Designing an antibody against a cyanobacterial DUF2996 protein

A tyrosine on one of the target's strands is the landmark of this site, offering a broad ring to lean against and a hydroxyl for hydrogen bonding. Around it lie small alanines, with leucines and prolines in the neighbouring loops. The target is a DUF2996 domain-containing protein from Cyanobacteriota, and the sequence used may be just one domain of it.

Target sequence: MSETPETAAKRPVKEKAPALEDLPFAEFVGQHFVPKLGTALQEAGATDAVVELQDLAVQGRWGSYRFAVYFAKPELNAQKAFACGPRDRTLGTLEPFLIDERKITLDLLVFGVVQRLNAQKWLTIN

The binder is an antibody Fv with a heavy chain (HC) and a light chain (LC), each numbered sequentially and not by an antibody scheme.

Starting design: VH: QVQLQESGPGLVKPSQTLSLSCTVSGGSITTSGSQWSWIRQYPGKGLEWIGYILGDGVTNYNPSLKSRITISQHTSENQFSLKLNSVTVADTAVYYCARAYSPYYFSSAFDIWGQGTMVTVSS VL: QSVLTQPPSASGSPGQSVTISCTGTSSDPGFELEFSWYQHHPGKAPKLIISEDSKRASGVPDRFSGSKSGNTASLTVSGLQAEDEAEYYCSSLVNILTPVFGGGTKLTVL

Here is the predicted structure of the unmutated complex.
């Protein structure tokens, strides 16, 4: 996203490119969050990780494990919840996810998921 | 069109495990966006939410009961179940199963309820 | 105790209007409560009448209406009929995750 023609420059300070977080929810999640999370998981040792958006949940699986990030609304700043566990069993209990954060960014979302999975020791590399 | 029916014993002895099932008809327990809850009403008191299981198998439990609750999904029978361990007289209540539906996953709007089953905890 | 506070009782005469309040407390100042309302006649299952603060459930007469101001929800029953005599419960979510019910209001039609 860039801009702008020289002839239309009447608003000098408001011509900055929009942040990724300003994209519509489905576009941000599908084009940026899901792919970046997939890459981050693969770099952390989940080399067969698959991540996808289904409805308002970002779901991932690899090996014998899975997780989900649930969004309360189709908005990045909506309240969110997280669950993870073995792929062939009921996921663990839902826990609040990033609910104390005033501003949600792509990096925070990705880091938050990876940190939760590391805390559960699901991403331990041999 | 979706209907819920609770089943299980009406009498349970103290310290035993209360086990209830909810049979779902007219719809699938795995429907996306569905929440399948257990809710109870102690005599002379209001409603208390016990826990839910989502269509994808994720659970959430009332913190005050969490250590004693297991809610499970039995997809081949289109049922979900409640086990409540170590019951006491305080667990005597009418137990309902109920559905909430939301594309947002976070809802307190239970639009379909079973008829309820009375469970008495007594020696 | 419930995080949702309702008056224990309310009353009105046939044809009048009654409003039942439900006030919530949230420990997260950024979390906005969203309310549902239930009608519960003795011996029957509770019935959802209002969701999303003001959305009437299917089959519920339009004399039932819901509203919210801040973290206080209101259920108004207009044109009271004898069949409206019941217990009414509000419900919401605590910390995004946990459904909770108010203590209930017994509505008497005089």
């Amino acid at each position: 996203m860039s801009e702008t023609p020289e002839t239309a420059a009447k608003r000098p300070v408001k011509e900055k490119a929009p942040a990724l977080e300003d994209l519509p929810f489905a576009e941000f999640v599908g084009q940026h969050f899901v792919p970046k999370l997939g890459t981050a998981l693969q770099e952390a040792g989940a080399t067969d990780a698959v991540v996808e958006l289904q409805d308002l949940a970002v779901q991932g699986r690899w090996g014998s494990y899975r997780f989900a990030v649930y969004f309360a609304k189709p908005e990045l700043n909506a309240q969110k919840a997280f669950a993870c566990g073995p792929r062939d069993r009921t996921l663990g209990t839902l826990e609040p996810f990033l609910i104390d954060e005033r501003k949600i960014t792509l990096d925070l979302l990705v880091f938050g998921v990876v940190q939760r999975l590391n805390a559960q020791k699901w991403l331990t590399i041999n | 069109q979706v209907q819920l029916q609770e089943s299980g014993p009406g009498l349970v002895k103290p310290s035993q495990t209360l086990s209830l099932s909810c049979t779902v008809s007219g719809g699938s327990i795995t429907t996306s966006g569905s929440q399948w809850s257990w809710i109870r009403q102690y005599p002379g008191k209001g409603l208390e939410w016990i826990g839910y299981i989502l269509g994808d198998g994720v659970t959430n439990y009332n913190p005050s009961l969490k250590s004693r609750i297991t809610i499970s999904q039995h997809t081949s029978e289109n049922q979900f179940s409640l086990k409540l361990n170590s019951v006491t007289v305080a667990d005597t209540a009418v137990y309902y199963c109920a559905r909430a539906y939301s594309p947002y996953y976070f809802s307190s709007a239970f639009d379909i309820w079973g008829q309820g089953t009375m469970v008495t905890v007594s020696s | 105790q419930s995080v949702l506070t309702q008056p224990p009782s309310a009353s009105g005469s046939p044809g009048q209007s009654v409003t039942i309040s439900c006030t919530g407390t949230s420990s997260d100042p950024g979390f906005e409560l969203e309310f549902s309302w239930y009608q519960h006649h003795p011996g029957k299952a509770p019935k959802l009448i209002i969701s999303e603060d003001s959305k009437r459930a299917s089959g519920v007469p339009d004399r039932f209406s819901g509203s919210k101001s801040g973290n206080t929800a209101s259920l108004t029953v207009s044109g009271l009929q004898a069949e409206d005599e019941a217990e009414y419960y509000c419900s919401s979510l605590v910390n995004i995750l946990t459904p909770v019910f108010g203590g209930g209001t017994k509505l008497t039609v005089l």

All structures and effects described here come from computation, not from experiment. In the starting model, HC CDR-H2 and CDR-H3 converge on that tyrosine, target Tyr70, while LC CDR-L3 lies along target Gln79, Lys80 and the loop from Leu94 to Pro96. Each round applies one or more swaps to the current lead, the best design so far.

The run begins with HC Thr59Trp/Phe106Gln. HC Thr59 hydrogen bonds to target Leu94, backbone to backbone, and HC Phe106 rests against target Tyr70, Ala72 and Ala81. The pair is expected to hurt, and the variant cannot be placed reliably. Glutamine is probably a poor substitute for a ring on so nonpolar a patch, but the bulky tryptophan could also be responsible.

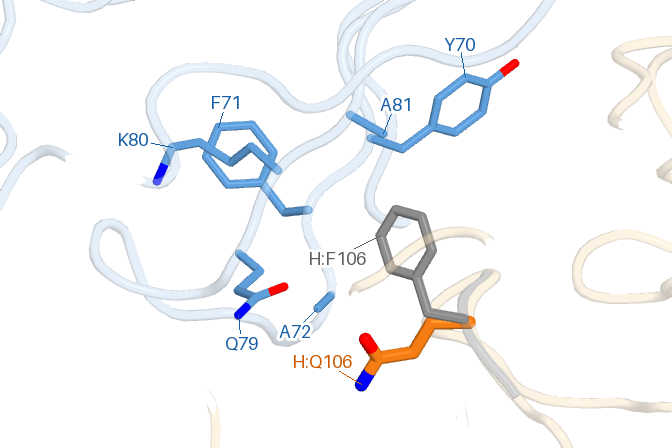
HC Phe106Gln near target Tyr70, Ala72 and Ala81, with the old side chain in gray, the new one in orange and target residues in blue. Only one of the repeated predictions is pictured each time, with dashes for its possible hydrogen bonds; a bond that most other predictions lack is treated as absent in the text.

Next comes HC Gly57Ser, at a CDR-H2 glycine that only grazes target Thr90 and Leu91. No real change is expected, so the starting design stays. The serine hydrogen bonds to target Arg66, while HC Phe106 loses touch with target Ala72. A small polar group seems to fit here without bringing any net gain.

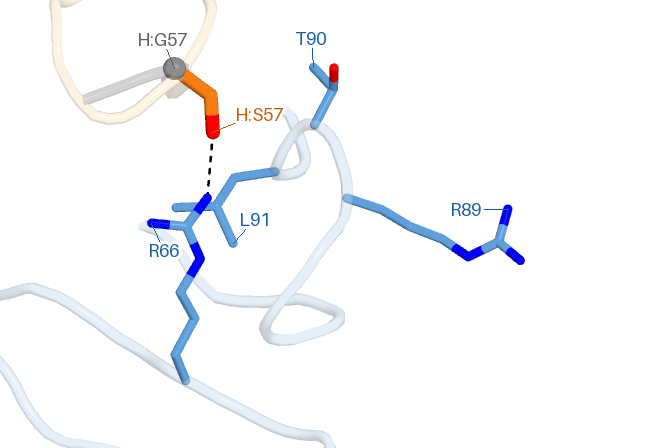
HC Gly57Ser beside target Arg66, Thr90 and Leu91.

HC Gly57Val/Val58Ile changes the same glycine along with its neighbour, a valine nestled among target Tyr70, Ala83, Leu91 and Leu94. Together these swaps are expected to hurt. No dependable binding geometry emerges. Valine may strain the loop where glycine allowed freedom, or isoleucine may overfill a snug hollow.

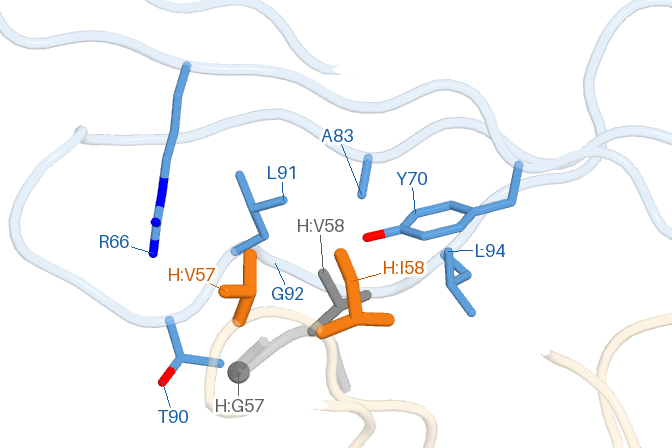
HC Gly57Val/Val58Ile with target Arg66, Tyr70, Ala83, Leu91 and Leu94.

In HC Val58Ile/LC Leu97Asn, that valine changes together with a CDR-L3 leucine lying against target Leu94, Glu95 and Pro96. This combination is also expected to hurt, and its position on the target is uncertain. Both original residues meet target Leu94, so the swaps may disturb one hydrophobic cluster from two sides. Their separate effects are unknown.

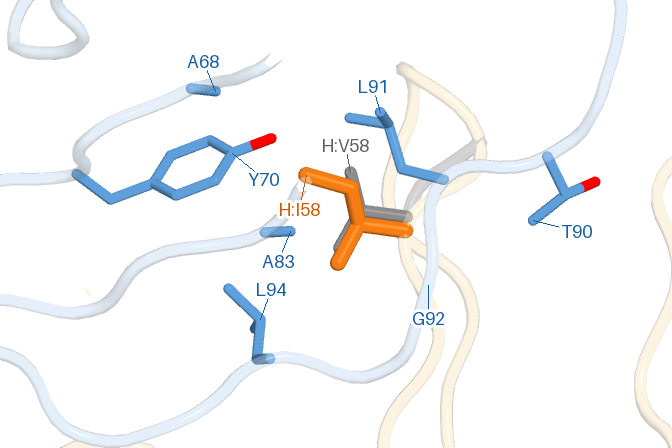
HC Val58Ile, overlaid on the earlier design's pose, among target Tyr70, Ala83, Leu91 and Leu94.

The following round tries HC Gly33Tyr in CDR-H1, where the glycine has no consistent contact with the target. The swap is expected to help, and this design becomes the current lead. The new ring lies against target Asp55 and Leu56, and HC Asp56 now also nestles against target Tyr70. The tyrosine probably fills unused space beside the existing hydrogen bond from HC Ser32 to target Asp55, extending the interface without giving anything up.

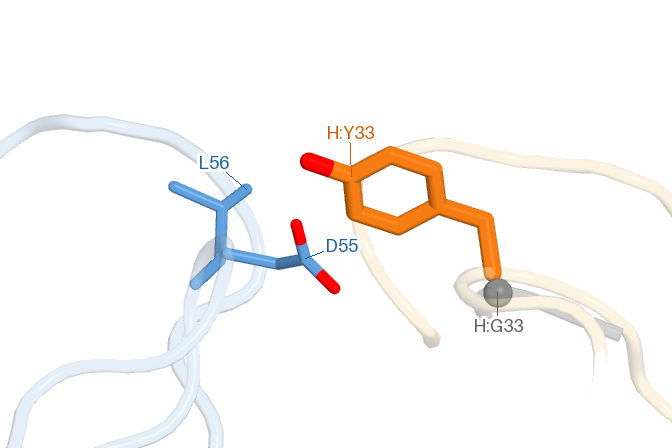
HC Gly33Tyr next to target Asp55 and Leu56.

With HC Tyr33 carried forward, HC Thr59Ile/LC Leu97Tyr replaces the threonine that pairs with the backbone of target Leu94 and the leucine that covers target Leu94 to Pro96. Relative to the current lead, it is expected to hurt. The isoleucine keeps the backbone bond and reaches target Thr90, and the tyrosine adds target Ala81 to the leucine's partners. Elsewhere, HC Tyr105 bonds to the backbone of target Gln54, while HC Asp56 loses its close packing with target Tyr70. The larger groups may shift the fit, but the contacts do not single out a cause.

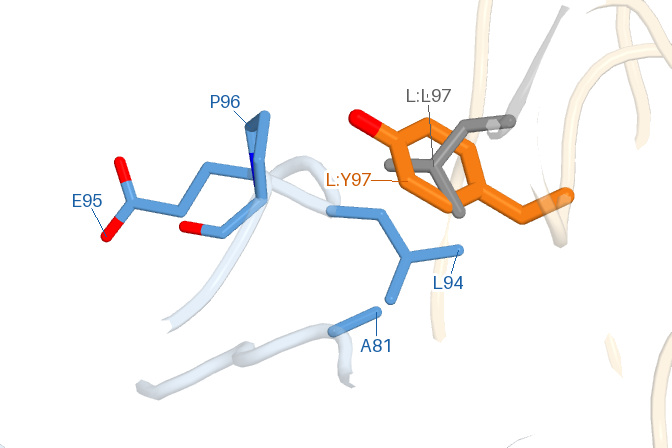
LC Leu97Tyr with target Ala81, Leu94, Glu95 and Pro96.

HC Tyr52Met alters a CDR-H2 ring that leans on target Leu94. The prediction is that it hurts. Methionine only brushes the leucine, and a new contact between HC Tyr61 and target Thr93 does not compensate. A flat, rigid ring likely covers the leucine better than a flexible chain can.

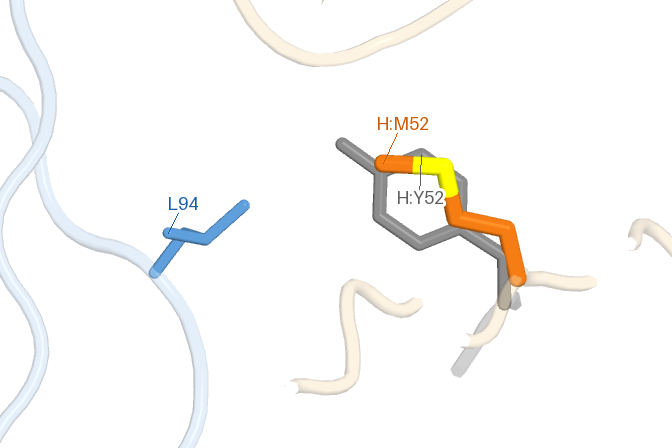
HC Tyr52Met facing target Leu94.

LC Ile96Leu moves a single branch point in a side chain that sits against target Gln79 and Lys80. Small as the change is, it is expected to hurt. Leucine keeps target Gln79 but trades Lys80 for Ala72. Since size and hydrophobicity are essentially unchanged, the shape of isoleucine seems to be what matters.

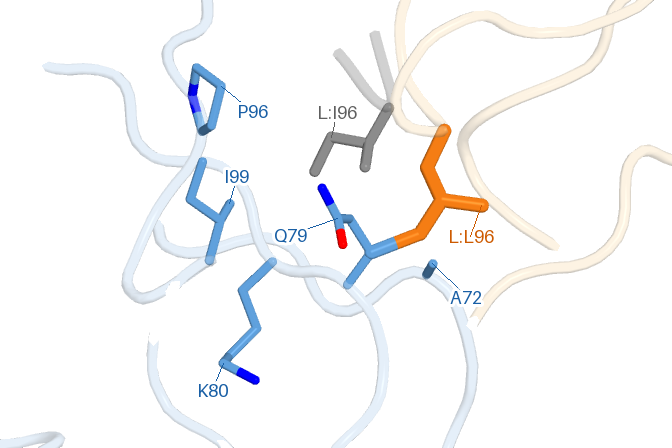
LC Ile96Leu among target Ala72, Gln79 and Lys80.

In CDR-H3, HC Tyr105Lys replaces a ring that spans target Leu56, Ala57 and Tyr70. This is expected to hurt badly, and the model no longer finds a convincing way to seat the antibody. Lysine lacks the broad face of tyrosine and would bring a charge onto a largely nonpolar surface, which plausibly explains the size of the loss.

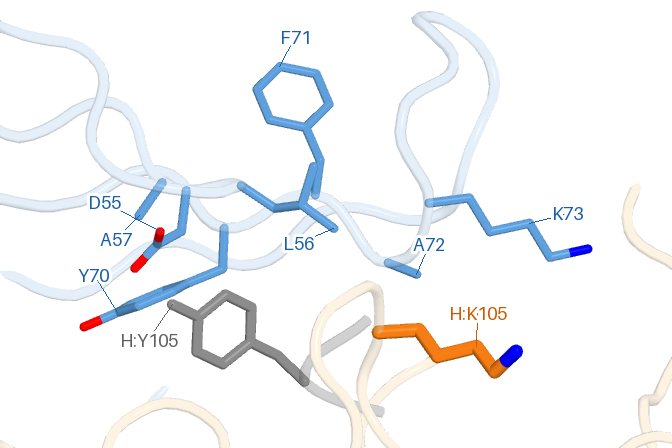
HC Tyr105Lys near target Leu56, Ala57 and Tyr70.

HC Gly57Met/Tyr105Phe removes the hydroxyl from that same ring and lengthens the residue that skims target Thr90 and Leu91. The two together are expected to hurt. Phenylalanine retains target Leu56, Ala57 and Tyr70, methionine makes only glancing contact with target Arg66 and Leu91, and HC Asn60 comes up against target Leu94. The methionine may cost loop freedom for little return, though a role for the missing hydroxyl cannot be excluded.

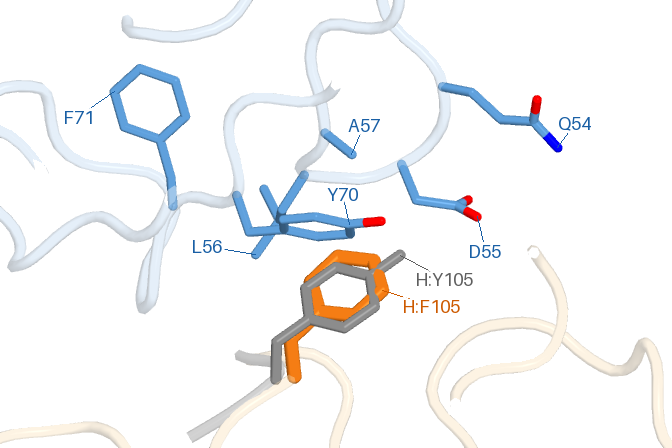
HC Tyr105Phe with target Leu56, Ala57 and Tyr70.

HC Asp56Leu exchanges an aspartate that both hydrogen bonds to target Tyr70 and lies close against it. Expect this one to hurt severely. The variant has no trustworthy placement on the target. Leucine is similar in shape but cannot accept a hydrogen bond through its side chain, suggesting that the tyrosine's hydroxyl needs a polar partner.

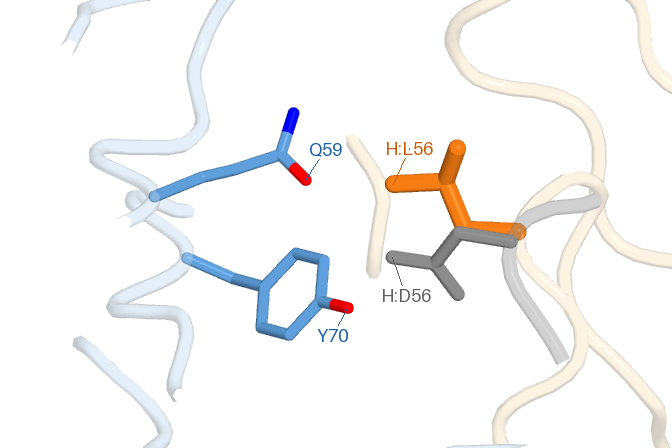
HC Asp56Leu near target Gln59 and Tyr70.

LC Leu97Gln changes, by itself, the leucine over target Leu94, Glu95 and Pro96. It too is expected to hurt a great deal, with no reliable complex to inspect. An amide is probably ill suited to the greasy surfaces of leucine and proline, a reading consistent with the earlier pair that contained asparagine here.

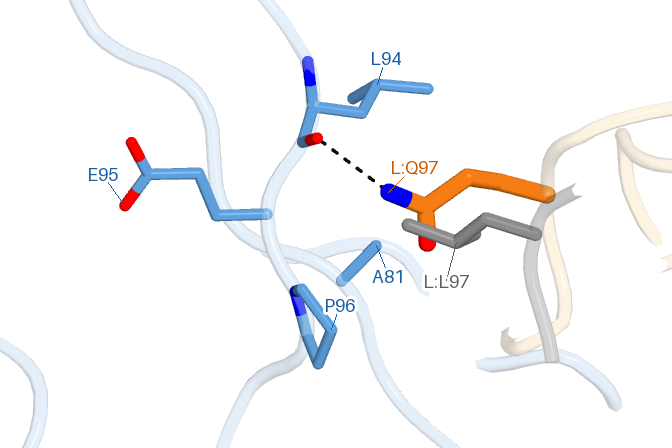
LC Leu97Gln near target Ala81, Leu94, Glu95 and Pro96.

HC Tyr101Arg/LC Ala57Pro involves residues in CDR-H3 and CDR-L2, neither of which touches the target consistently. The pair is expected to help, and both swaps join the current lead. The new residues also stay clear of the target, although HC Asn60 gains contact with target Leu94. An effect on loop conformation is possible, but the contacts do not explain the gain, and neither swap can be credited alone.

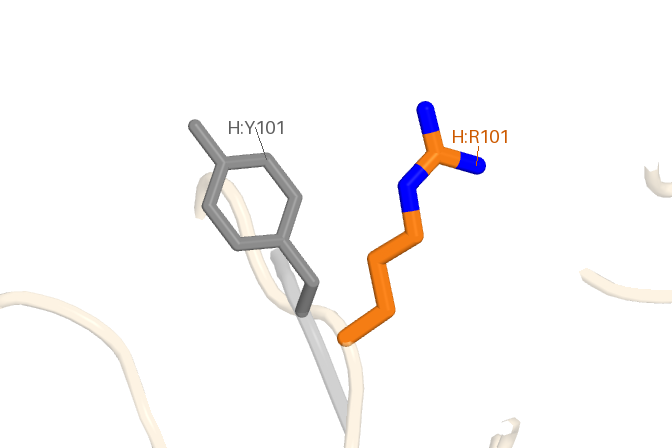
HC Tyr101Arg, with no target residue close enough to draw.

HC Gly57Leu returns to the glycine at the fringe of target Thr90 and Leu91, now as a lone swap. It is expected to hurt. Despite its size, leucine merely skirts target Arg66, Thr90 and Leu91. There appears to be no pocket here to reward a hydrophobic group, which fits the tolerance of serine and the results for the pairs containing valine or methionine.

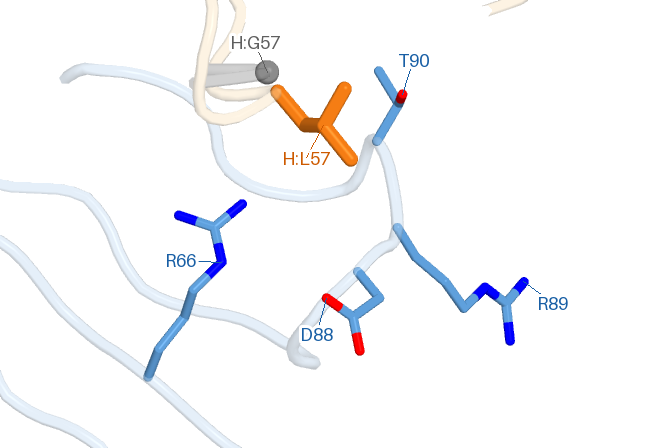
HC Gly57Leu beside target Arg66, Arg89 and Thr90.

LC Pro99Leu changes a CDR-L3 proline that makes no lasting contact with the target. This swap is expected to help, and it is kept in the current lead. The leucine does not engage the target either, but nearby contacts shift. LC Ile96 settles against target Lys80, a contact that comes and goes between models, while LC Leu97 loses one with target Ala81 and HC Tyr104 leaves target Ala72. Removing the proline's constraint may let the loop sit better, though the contacts alone cannot establish that.

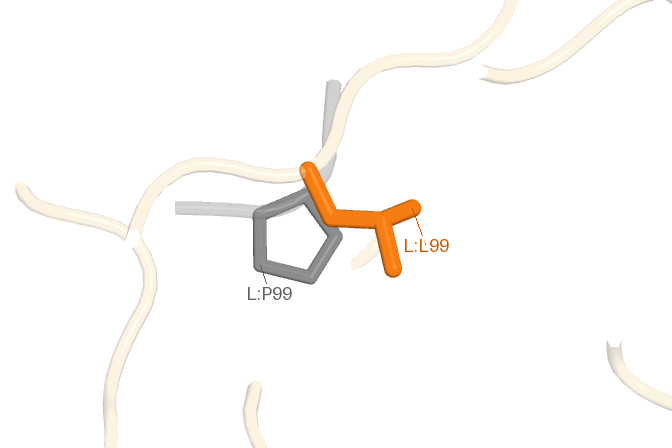
LC Pro99Leu, with no target residue near enough to be shown.

LC Leu97Phe puts an aromatic ring in place of the leucine against target Leu94, Glu95 and Pro96. It is expected to hurt substantially. The ring keeps those partners and adds target Ala81, while HC Phe106 loses Ala81 and meets target Leu94. LC Asp28 and the backbone of LC Ile96 also gain hydrogen bonds to target Gln79. The likely trouble is that the ring crowds HC Phe106 out of its place, a cost the added contacts do not repay. Taken with the tyrosine and amide variants, this suggests that both size and polarity matter here.

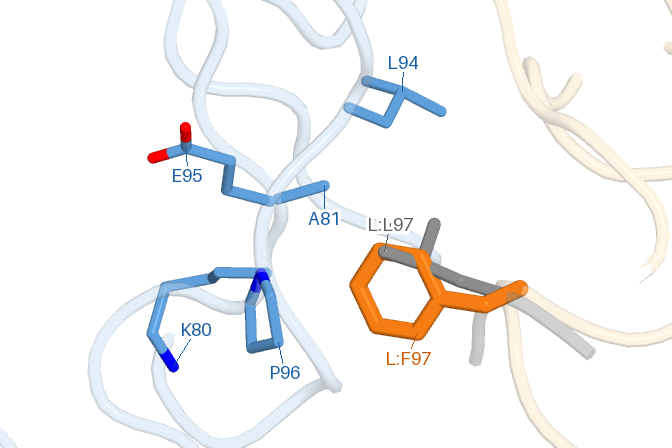
LC Leu97Phe with target Ala81, Leu94, Glu95 and Pro96.

HC Leu54Trp/LC Ile96Trp enlarges the leucine that touches target Tyr70 and the isoleucine that touches target Gln79 and Lys80. These swaps are expected to hurt markedly. HC Trp54 meets target Leu94 instead of Tyr70, and LC Trp96 keeps target Gln79 but trades Lys80 for Ile99. HC Ser32 loses its hydrogen bond to target Asp55, as does HC Tyr33 its bond to the backbone of target Leu56. The added bulk may lever CDR-H1 away, but either tryptophan could be the cause.

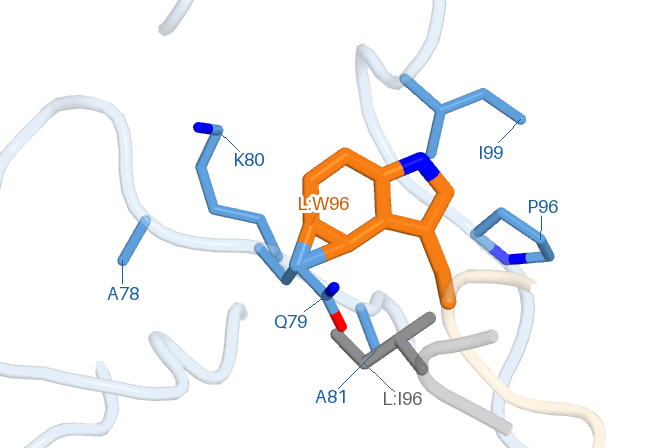
LC Ile96Trp among target Gln79, Lys80 and Ile99.

The best design overall carries HC Gly33Tyr/Tyr101Arg and LC Ala57Pro/Pro99Leu. Its interface is modelled with confidence, and it is predicted to be a far better binder than the starting design.

Final design: VH: QVQLQESGPGLVKPSQTLSLSCTVSGGSITTSYSQWSWIRQYPGKGLEWIGYILGDGVTNYNPSLKSRITISQHTSENQFSLKLNSVTVADTAVYYCARARSPYYFSSAFDIWGQGTMVTVSS VL: QSVLTQPPSASGSPGQSVTISCTGTSSDPGFELEFSWYQHHPGKAPKLIISEDSKRPSGVPDRFSGSKSGNTASLTVSGLQAEDEAEYYCSSLVNILTLVFGGGTKLTVL

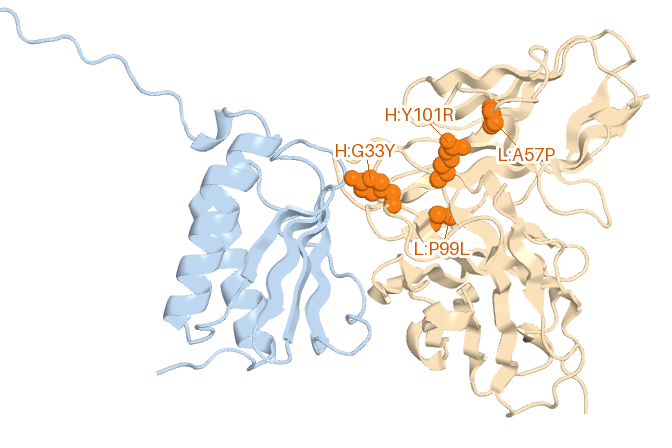
The whole final complex, with the target in pale blue, the binder in pale orange and side chains that differ from the start as orange spheres.

For this target, the predictions favor a close, mostly hydrophobic fit around target Tyr70, with HC Asp56 as its polar partner. An aromatic ring at HC 105 covers target Leu56, Ala57 and Tyr70. HC Leu54, Val58 and Phe106 complete the surround and seem best retained, although they were changed only in pairs. Around target Leu94, the preferred arrangement is a ring at HC 52, leucine at LC 97 and backbone hydrogen bonds from HC Thr59 to target Gly92 and Leu94. At the edges, isoleucine at LC 96 suits target Gln79 and Lys80, and tyrosine at HC 33 makes use of target Asp55 and Leu56.

The predictions disfavor charges or amides on the nonpolar patches, a hydrophobe in place of HC Asp56, large side chains at HC 57 and extra bulk where the fit is already close, especially at LC 97. They favor leaving the central contacts intact, filling open space at the rim and exploring loop positions that do not touch the target directly.